Student: Which surface does the binder cover on this gammaproteobacterial ABM domain-containing protein?

The target is MIIVHGTFPIRSEVRDDAISLMREMVMASRSEHGCVSYEFYVGLTDPNTLLLFQEWESVEALQGHYETDHMEDFLKALPEVLDGEISTRRYEVCSSQDDELDEEDDLMAPPSTPERKDRIIH

The starting 68-residue minibinder is SIRVYPDKQMELMARYYTALSKLRRLKEMAGGGDEEIEREIEYYENEIEKILEELREYLKREREAQNQ

Predicted complex (target, then binder):
């Protein structure tokens, strides 16, 4: 089982458009094979940061999600509503004695080349 | 145990479309002789190339992990 969450900073002047975009993405994603759950949440103390929380049966299901037409539509619209970079975490449930912090020591391996991404630029 | 790391594919894809959006707007402004606009165009063209290369490498590694 794969859990992914991410924070989406939204431009306040287009918040209604951002919410509409996110709703469409939620509805389309929930119909996908292997989608266990998919929802955006509004922060109680920061209503312009949205939290996406999603659960997938497998890595293959999550990979399929990235390849959908609605993902492309979502990504094309996203720059119009974002107020910064998104930040994500992926949790992969393992049945063995894997290291729990392997991701931090292995940032340069499969997922991260943080060449330009700098959340502190602003 | 649980393995925890960024969802780099989603982050890279979002950065890619952001760079494309900025590049499109800059090209609409080009042709006025503004050298700063031309430098920004080159910057985002280079950024797009870097993102695509990073995405190709990530997808290659993800594919190899799935085949094991």
């Amino acid at each position: 089982m794969i859990i992914v969450h991410g924070t989406f900073p939204i431009r306040s002047e287009v918040r209604d458009d951002a919410i509409s975009l996110m709703r469409e993405m939620v509805m389309a994603s929930r119909s996908e094979h292997g989608c266990v759950s998919y929802e955006f949440y509004v922060g109680l103390t920061d209503p312009n940061t949205l939290l996406l929380f999603q659960e997938w049966e497998s890595v293959e299901a999550l990979q399929g999600h990235y390849e959908t037409d609605h993902m492309e539509d979502f990504l094309k619209a996203l720059p119009e509503v974002l107020d910064g970079e998104i930040s994500t975490r992926r949790y992969e449930v393992c049945s063995s004695q894997d290291d729990e912090l392997d991701e931090e020591d292995d940032l340069m391996a499969p997922p991260s080349t943080p060449e330009r991404k700098d959340r502190i630029i602003h | 145990s649980i393995r925890v790391y960024p969802d780099k594919q989603m982050e890279l894809m979002a950065r890619y479309y952001t760079a494309l959006s900025k590049l499109r707007r800059l090209k609409e402004m080009a042709g006025g002789g503004d050298e700063e606009i031309e430098r920004e165009i080159e910057y985002y063209e280079n950024e797009i190339e870097k993102i695509l290369e990073e995405l190709r490498e990530y997808l290659k590694r993800e594919r190899e992990a799935q085949n094991q």

Tutor: Its opening strand pairs with the target's strand around Arg90 to Cys94, and its first helix lies across the target's Tyr66, Leu75 and Ile86. All structures and binding effects here, however plausible, are computed rather than measured.

Student: The first trial is Leu59Tyr + Arg61Val, in the binder's second helix, where neither residue steadily touches the target. How does binding respond?

Tutor: Predicted binding weakens. The pose shifts, Tyr59 grazes the target's Gln63, and Val61 stays clear. These contacts don't explain the loss.

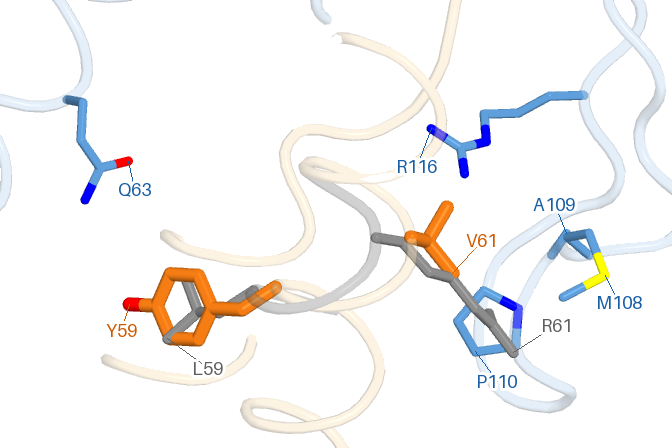
Leu59Tyr + Arg61Val near the target's Gln63, with old side chains gray, new ones orange and target residues blue. Throughout, dashed lines are the polar contacts of just the one model drawn; a bond that most other predictions lack is treated as absent in the text.

Student: Would Val4Lys + Lys8Asn + Glu11Arg beat the current lead? Val4 rests on the target's Arg89 and Tyr91, Lys8 is free, and Glu11 hydrogen-bonds to the target's Thr88.

Tutor: It is expected to fall short. Lys4 puts positive charge beside the target's Arg89, and Arg11 loses the Thr88 bonds. Either could hurt.

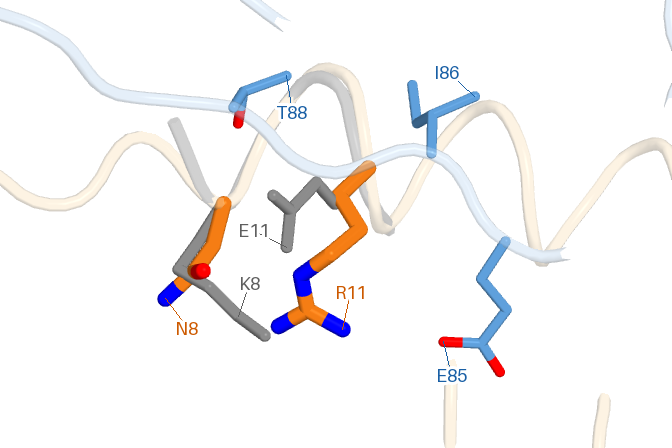
Lys8Asn + Glu11Arg beside the target's Glu85, Ile86 and Thr88.

Student: What do you expect from Tyr5His + Glu62Ser? Tyr5 hydrogen-bonds to the target's Arg90 and Glu92, and Glu62 forms a salt bridge with that arginine.

Tutor: Probably no change in computed binding. His5 keeps the strand pairing and the Glu92 bond. Ser62 loses the bridge, which therefore seems dispensable.

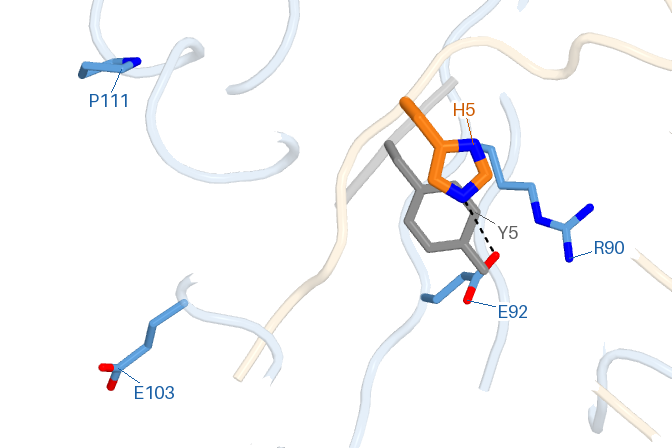
Tyr5His beside the target's Arg90 and Glu92.

Student: In the first helix, Met13 touches the target's Leu75, and Ala14 its Ile86. Should Met13Arg + Ala14Val change binding?

Tutor: Yes, for the better in the prediction, making this the current lead. The pose shifts, and Arg13 keeps Leu75 while bonding to the target's Glu72 and Tyr66 backbone. Val14 offers Ile86 more hydrophobic surface. Either substitution could be responsible.

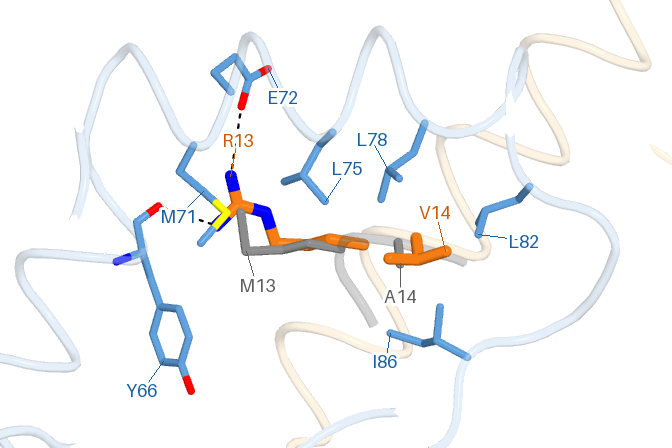
Met13Arg + Ala14Val with the target's Tyr66, Glu72, Leu75 and Ile86.

Student: If the current lead acquires Pro6Lys + Ser21Gly + Glu62Tyr, which way does binding move? Pro6 skims the target's strand, Ser21 touches its Pro79, and Glu62 bridges to its Arg90.

Tutor: Sharply downward, as modelled. Gly21 loses Pro79, and Tyr62 trades the bridge for the target's Val59 and Gln63. Since that bridge seemed dispensable, I suspect tyrosine's bulk, or a backbone loosened by losing proline and gaining glycine.

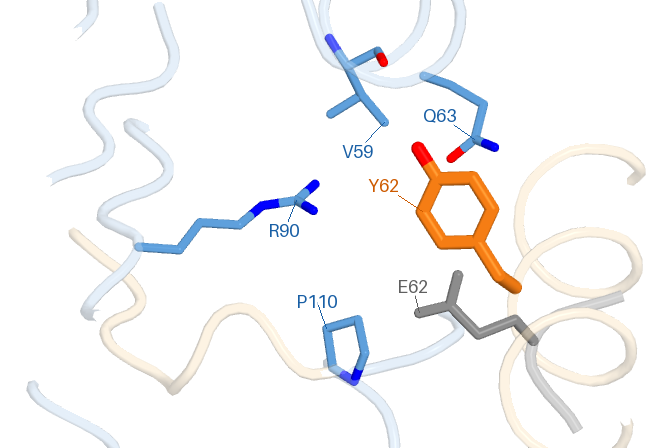
Glu62Tyr near the target's Val59, Gln63 and Arg90.

Student: How does Met10Leu + Arg25Lys affect binding? Met10 contacts the target's Met71, Phe74 and Leu75, and Arg25 pairs with its Glu80.

Tutor: Predicted binding is essentially unaffected. Leu10 settles against the target's Tyr66 and Ile86 instead, and Lys25 keeps the bridge. Each apparently preserves the chemistry needed.

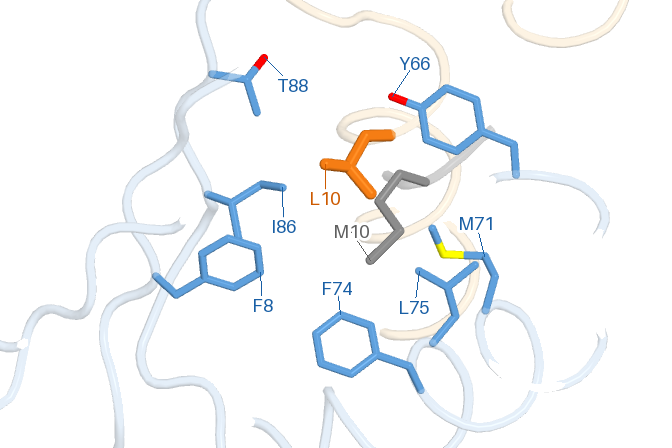
Met10Leu among the target's Tyr66, Met71, Phe74, Leu75 and Ile86.

Student: Would Tyr5Phe + Asp7Ala + Glu11Asp outperform the current lead? These residues hydrogen-bond to the target: Tyr5 to Arg90 and Glu92, Asp7 to Tyr66, and Glu11 to Thr88.

Tutor: Probably not; it is predicted to bind less well. Asp11 keeps its bonds, but Phe5 and Ala7 can hydrogen-bond only through their backbones. The missing polar groups may be the cost.

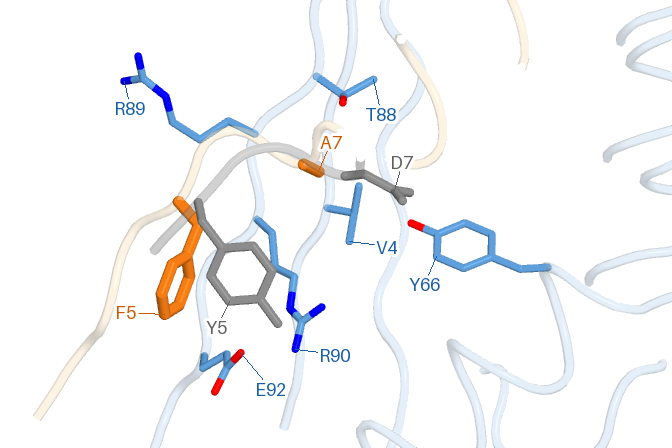
Tyr5Phe + Asp7Ala with the target's Tyr66, Thr88, Arg90 and Glu92.

Student: What might Arg3Glu + Tyr17Asp + Glu62Leu do? On the target, Arg3 bridges to Glu92, Tyr17 bonds to Glu72 and covers Leu75 and Lys76, and Glu62 bridges to Arg90.

Tutor: It is expected to weaken binding. Both bridges go, Glu3 faces the like-charged Glu92, and Asp17 retains only Leu75. Repulsion and lost ring packing are plausible causes.

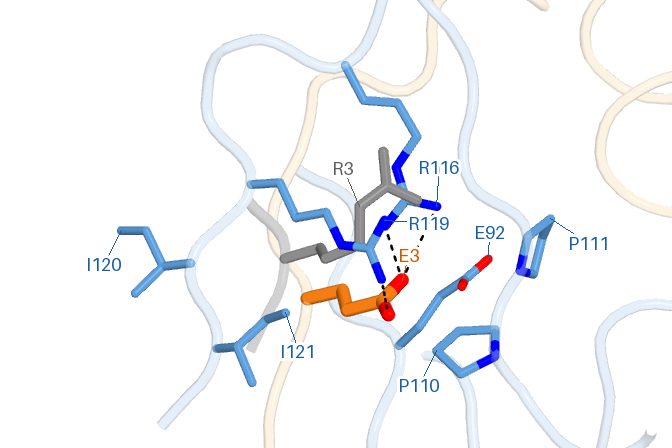
Arg3Glu beside the target's Glu92.

Student: Should Ile2Leu + Tyr5Leu + Glu11Lys leave binding intact? Ile2 lies on the target's Tyr91, Tyr5 bonds to its Arg90 and Glu92, and Glu11 to its Thr88.

Tutor: The predicted change is for the worse. Leu2 adds the target's Val93, but Leu5 and Lys11 lose their side-chain hydrogen bonds, and the binder's Arg13 loses its polar contacts. Those losses likely outweigh the gain.

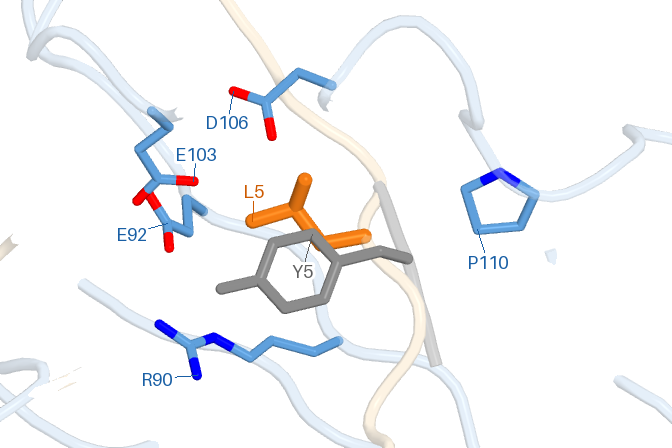
Tyr5Leu beside the target's Arg90 and Glu92.

Student: Where does Val4Ile + Arg13Tyr + Tyr17Ser take binding? Val4 touches the target's Arg89 and Tyr91, while Arg13 and Tyr17 both reach its Glu72 and Leu75.

Tutor: Downward, by the prediction. Ile4 keeps its partners. Tyr13 contacts the target's Tyr66 and Leu75, and Ser17 bonds to the Leu75 backbone, but this may not replace the charge at 13 or the ring at 17.

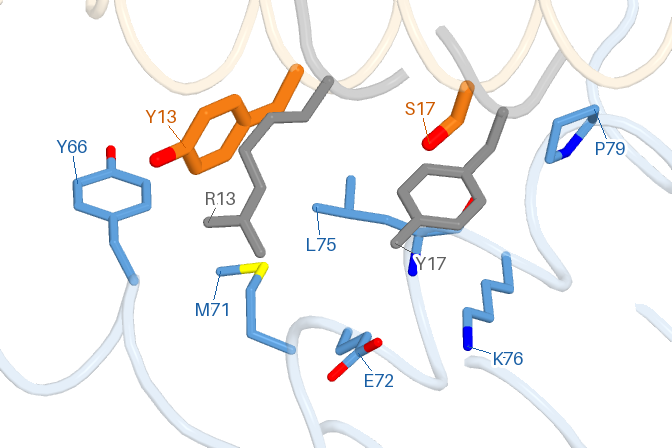
Arg13Tyr + Tyr17Ser with the target's Tyr66, Glu72, Leu75 and Pro79.

Student: Thr18 just brushes the target's Pro79, and Arg25 pairs with its Glu80. How does binding respond to Thr18Ile + Arg25Lys?

Tutor: It holds steady in the prediction. Lys25 keeps the bridge, and Ile18 meets the target's Glu85. The binder's Met10 loses some packing, perhaps offsetting any gain.

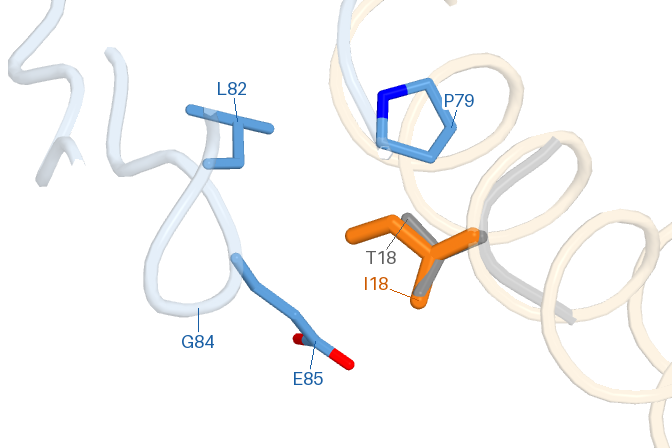
Thr18Ile near the target's Pro79 and Glu85.

Student: Would Arg3His + Tyr17Phe beat the current lead? Arg3 bridges to the target's Glu92, and Tyr17 bonds to its Glu72 while covering Leu75 and Lys76.

Tutor: They are expected to be about even. His3 keeps the backbone pairing and Phe17 the packing. The Glu92 bridge, the Glu72 bond and even Arg13's bridge to Glu72 disappear, so none seems essential here.

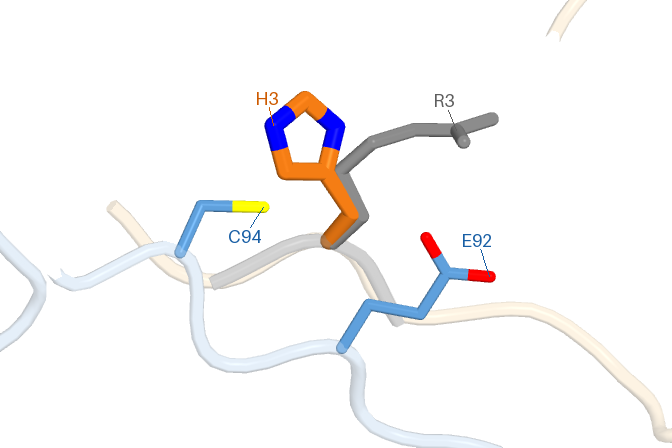
Arg3His beside the target's Glu92 and Cys94.

Student: What do you expect of Gln9Asp + Met10Leu + Gln66Arg? On the target, Gln9 touches Tyr66, Met10 contacts Met71, Phe74 and Leu75, and the binder's Gln66 grazes Val59.

Tutor: Stronger predicted binding, so this becomes the current lead. Asp9 and Leu10 meet the target's Tyr66, and Arg66 bridges to its Glu60. In the shifted pose, the binder's Asp7 also bridges to the target's Arg90. The new charge pairs may help, though no substitution is isolated.

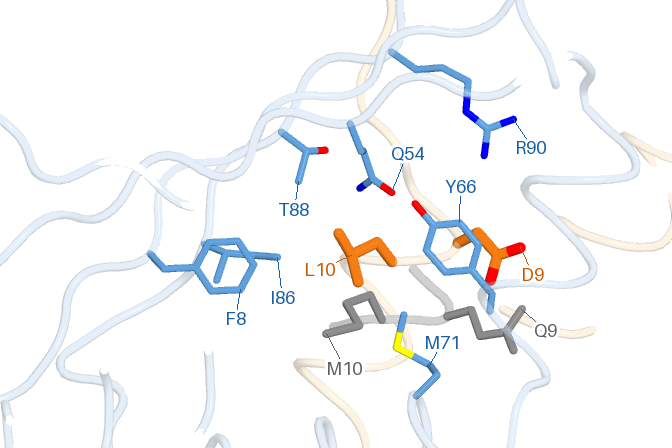
Gln9Asp + Met10Leu near the target's Tyr66 and Ile86.

Student: Should Asp7Ile + Lys8Arg + Asp9Glu alter binding? Asp7 bonds to the target's Tyr66 and Arg90, Lys8 is free, and Asp9 touches that tyrosine.

Tutor: Yes, much for the worse, as modelled. Arg8 stays free and Glu9 keeps Tyr66. Ile7 packs widely but loses both side-chain bonds, suggesting, as alanine did, that this spot prefers a carboxylate.

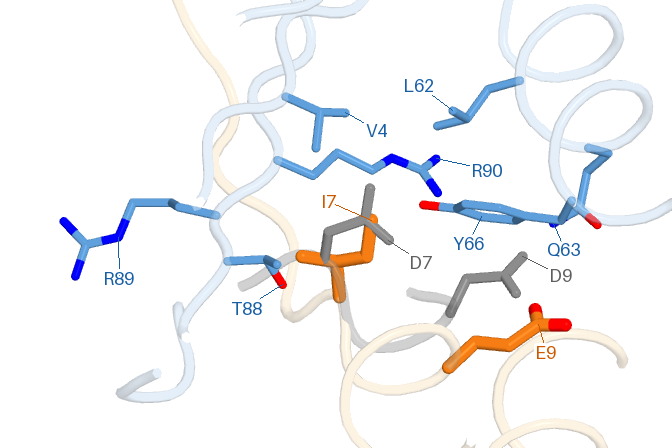
Asp7Ile + Asp9Glu with the target's Tyr66, Thr88 and Arg90.

Student: Which way does Ser1Ala + Arg3Met + Tyr17Leu move binding? On the target, Ser1 now bonds to Asp99, Arg3 bridges to Glu92, Asp102 and Asp106, and Tyr17 covers Leu75 and Lys76.

Tutor: Steeply downward, as computed. The backbone pairing survives, but those acids lose their side-chain partners, and Leu17 misses Lys76. Since histidine at 3 and phenylalanine at 17 were tolerated earlier, polarity at the strand's start and a ring at 17 may be what count.

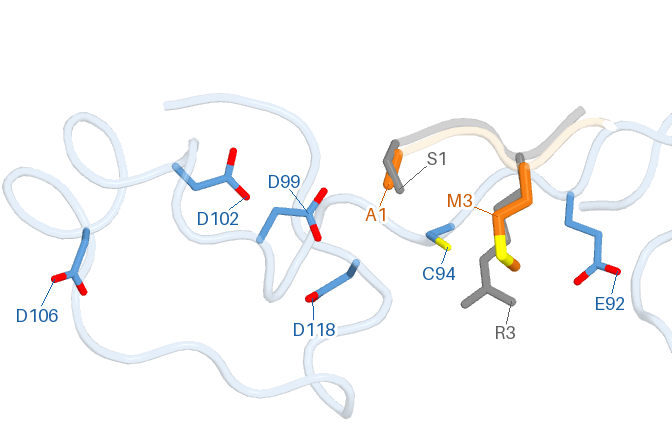
Ser1Ala + Arg3Met with the target's Glu92, Asp99, Asp102 and Asp106.

Student: How is binding affected by Ile2Val + Arg25Lys + Gly32Ser? Ile2 rests on the target's Tyr91, Arg25 pairs with its Glu80, and Gly32 sits in a loop without steady target contact.

Tutor: No real change is predicted. Val2 and Lys25 keep their partners and Ser32 gains none, which likely explains the tie.

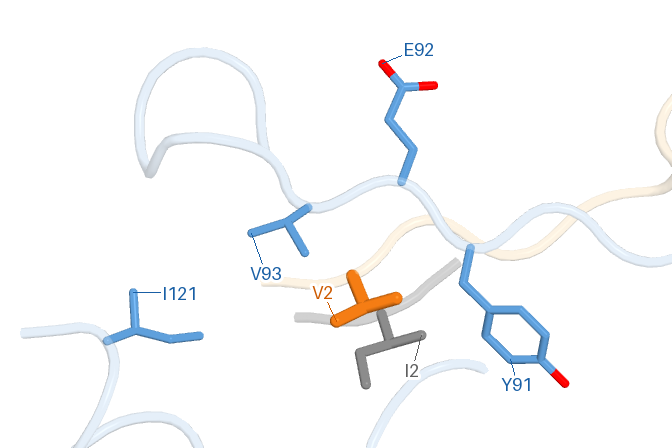
Ile2Val beside the target's Tyr91.

Student: Would Thr18Ile + Lys50Arg surpass the current lead? Thr18 skims the target's Pro79, and Lys50 makes no lasting contact.

Tutor: They are predicted to be about level. Ile18 only grazes the target's Pro79, Leu82 and Gly84, and Arg50 stays clear, so both appear peripheral.

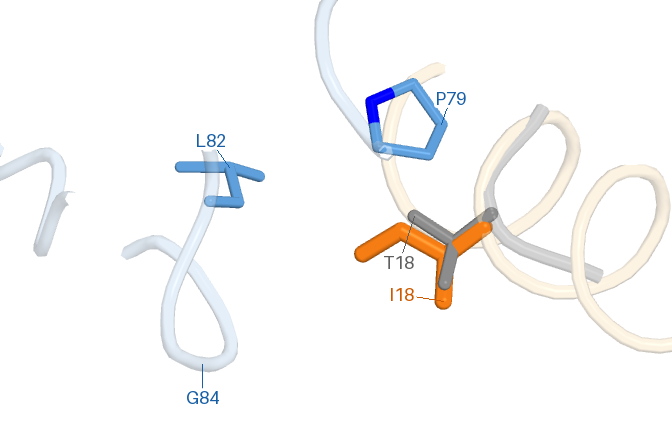
Thr18Ile near the target's Pro79, Leu82 and Gly84.

Student: Which design is best overall, and what does this target want?

Tutor: The best predicted binder, with a confidently modelled interface, carries Gln9Asp + Met10Leu + Met13Arg + Ala14Val + Gln66Arg: SIRVYPDKDLELRVRYYTALSKLRRLKEMAGGGDEEIEREIEYYENEIEKILEELREYLKREREARNQ

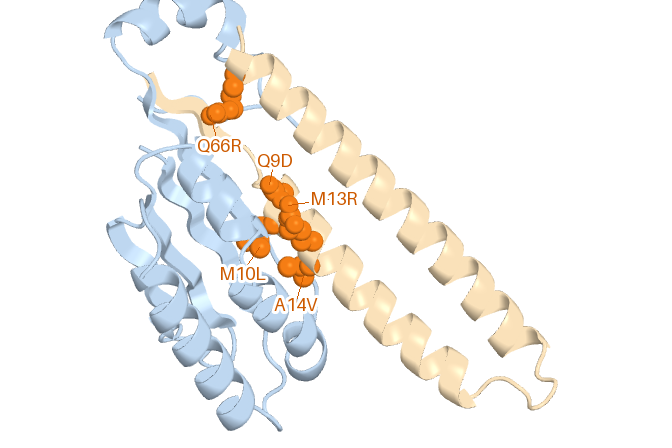
The whole final complex, with the target pale blue, the binder pale orange and side chains changed from the start as orange spheres.

Tutor: The predictions favor a binder strand paired with the target's Arg90 to Cys94, with polar residues at 1 and 3 facing its acids, small hydrophobic ones at 2 and 4 on its Tyr91, and tyrosine or histidine at 5 bonding to its Glu92. They favor Asp7 for the target's Tyr66 and Arg90, and Glu11 for its Thr88.

Along the binder's first helix, they favor hydrophobic residues at 10 and 14 against the target's Ile86, arginine at 13, and an aromatic ring at 17 over its Leu75 and Lys76. Positive residues at 25 and 66 suit the target's Glu80 and Glu60.

They argue against placing like charges together, putting positive residues at 11, making positions 3, 5 or 7 nonpolar, and removing the ring at 17. Because the substitutions come in groups, each single-position preference remains an inference.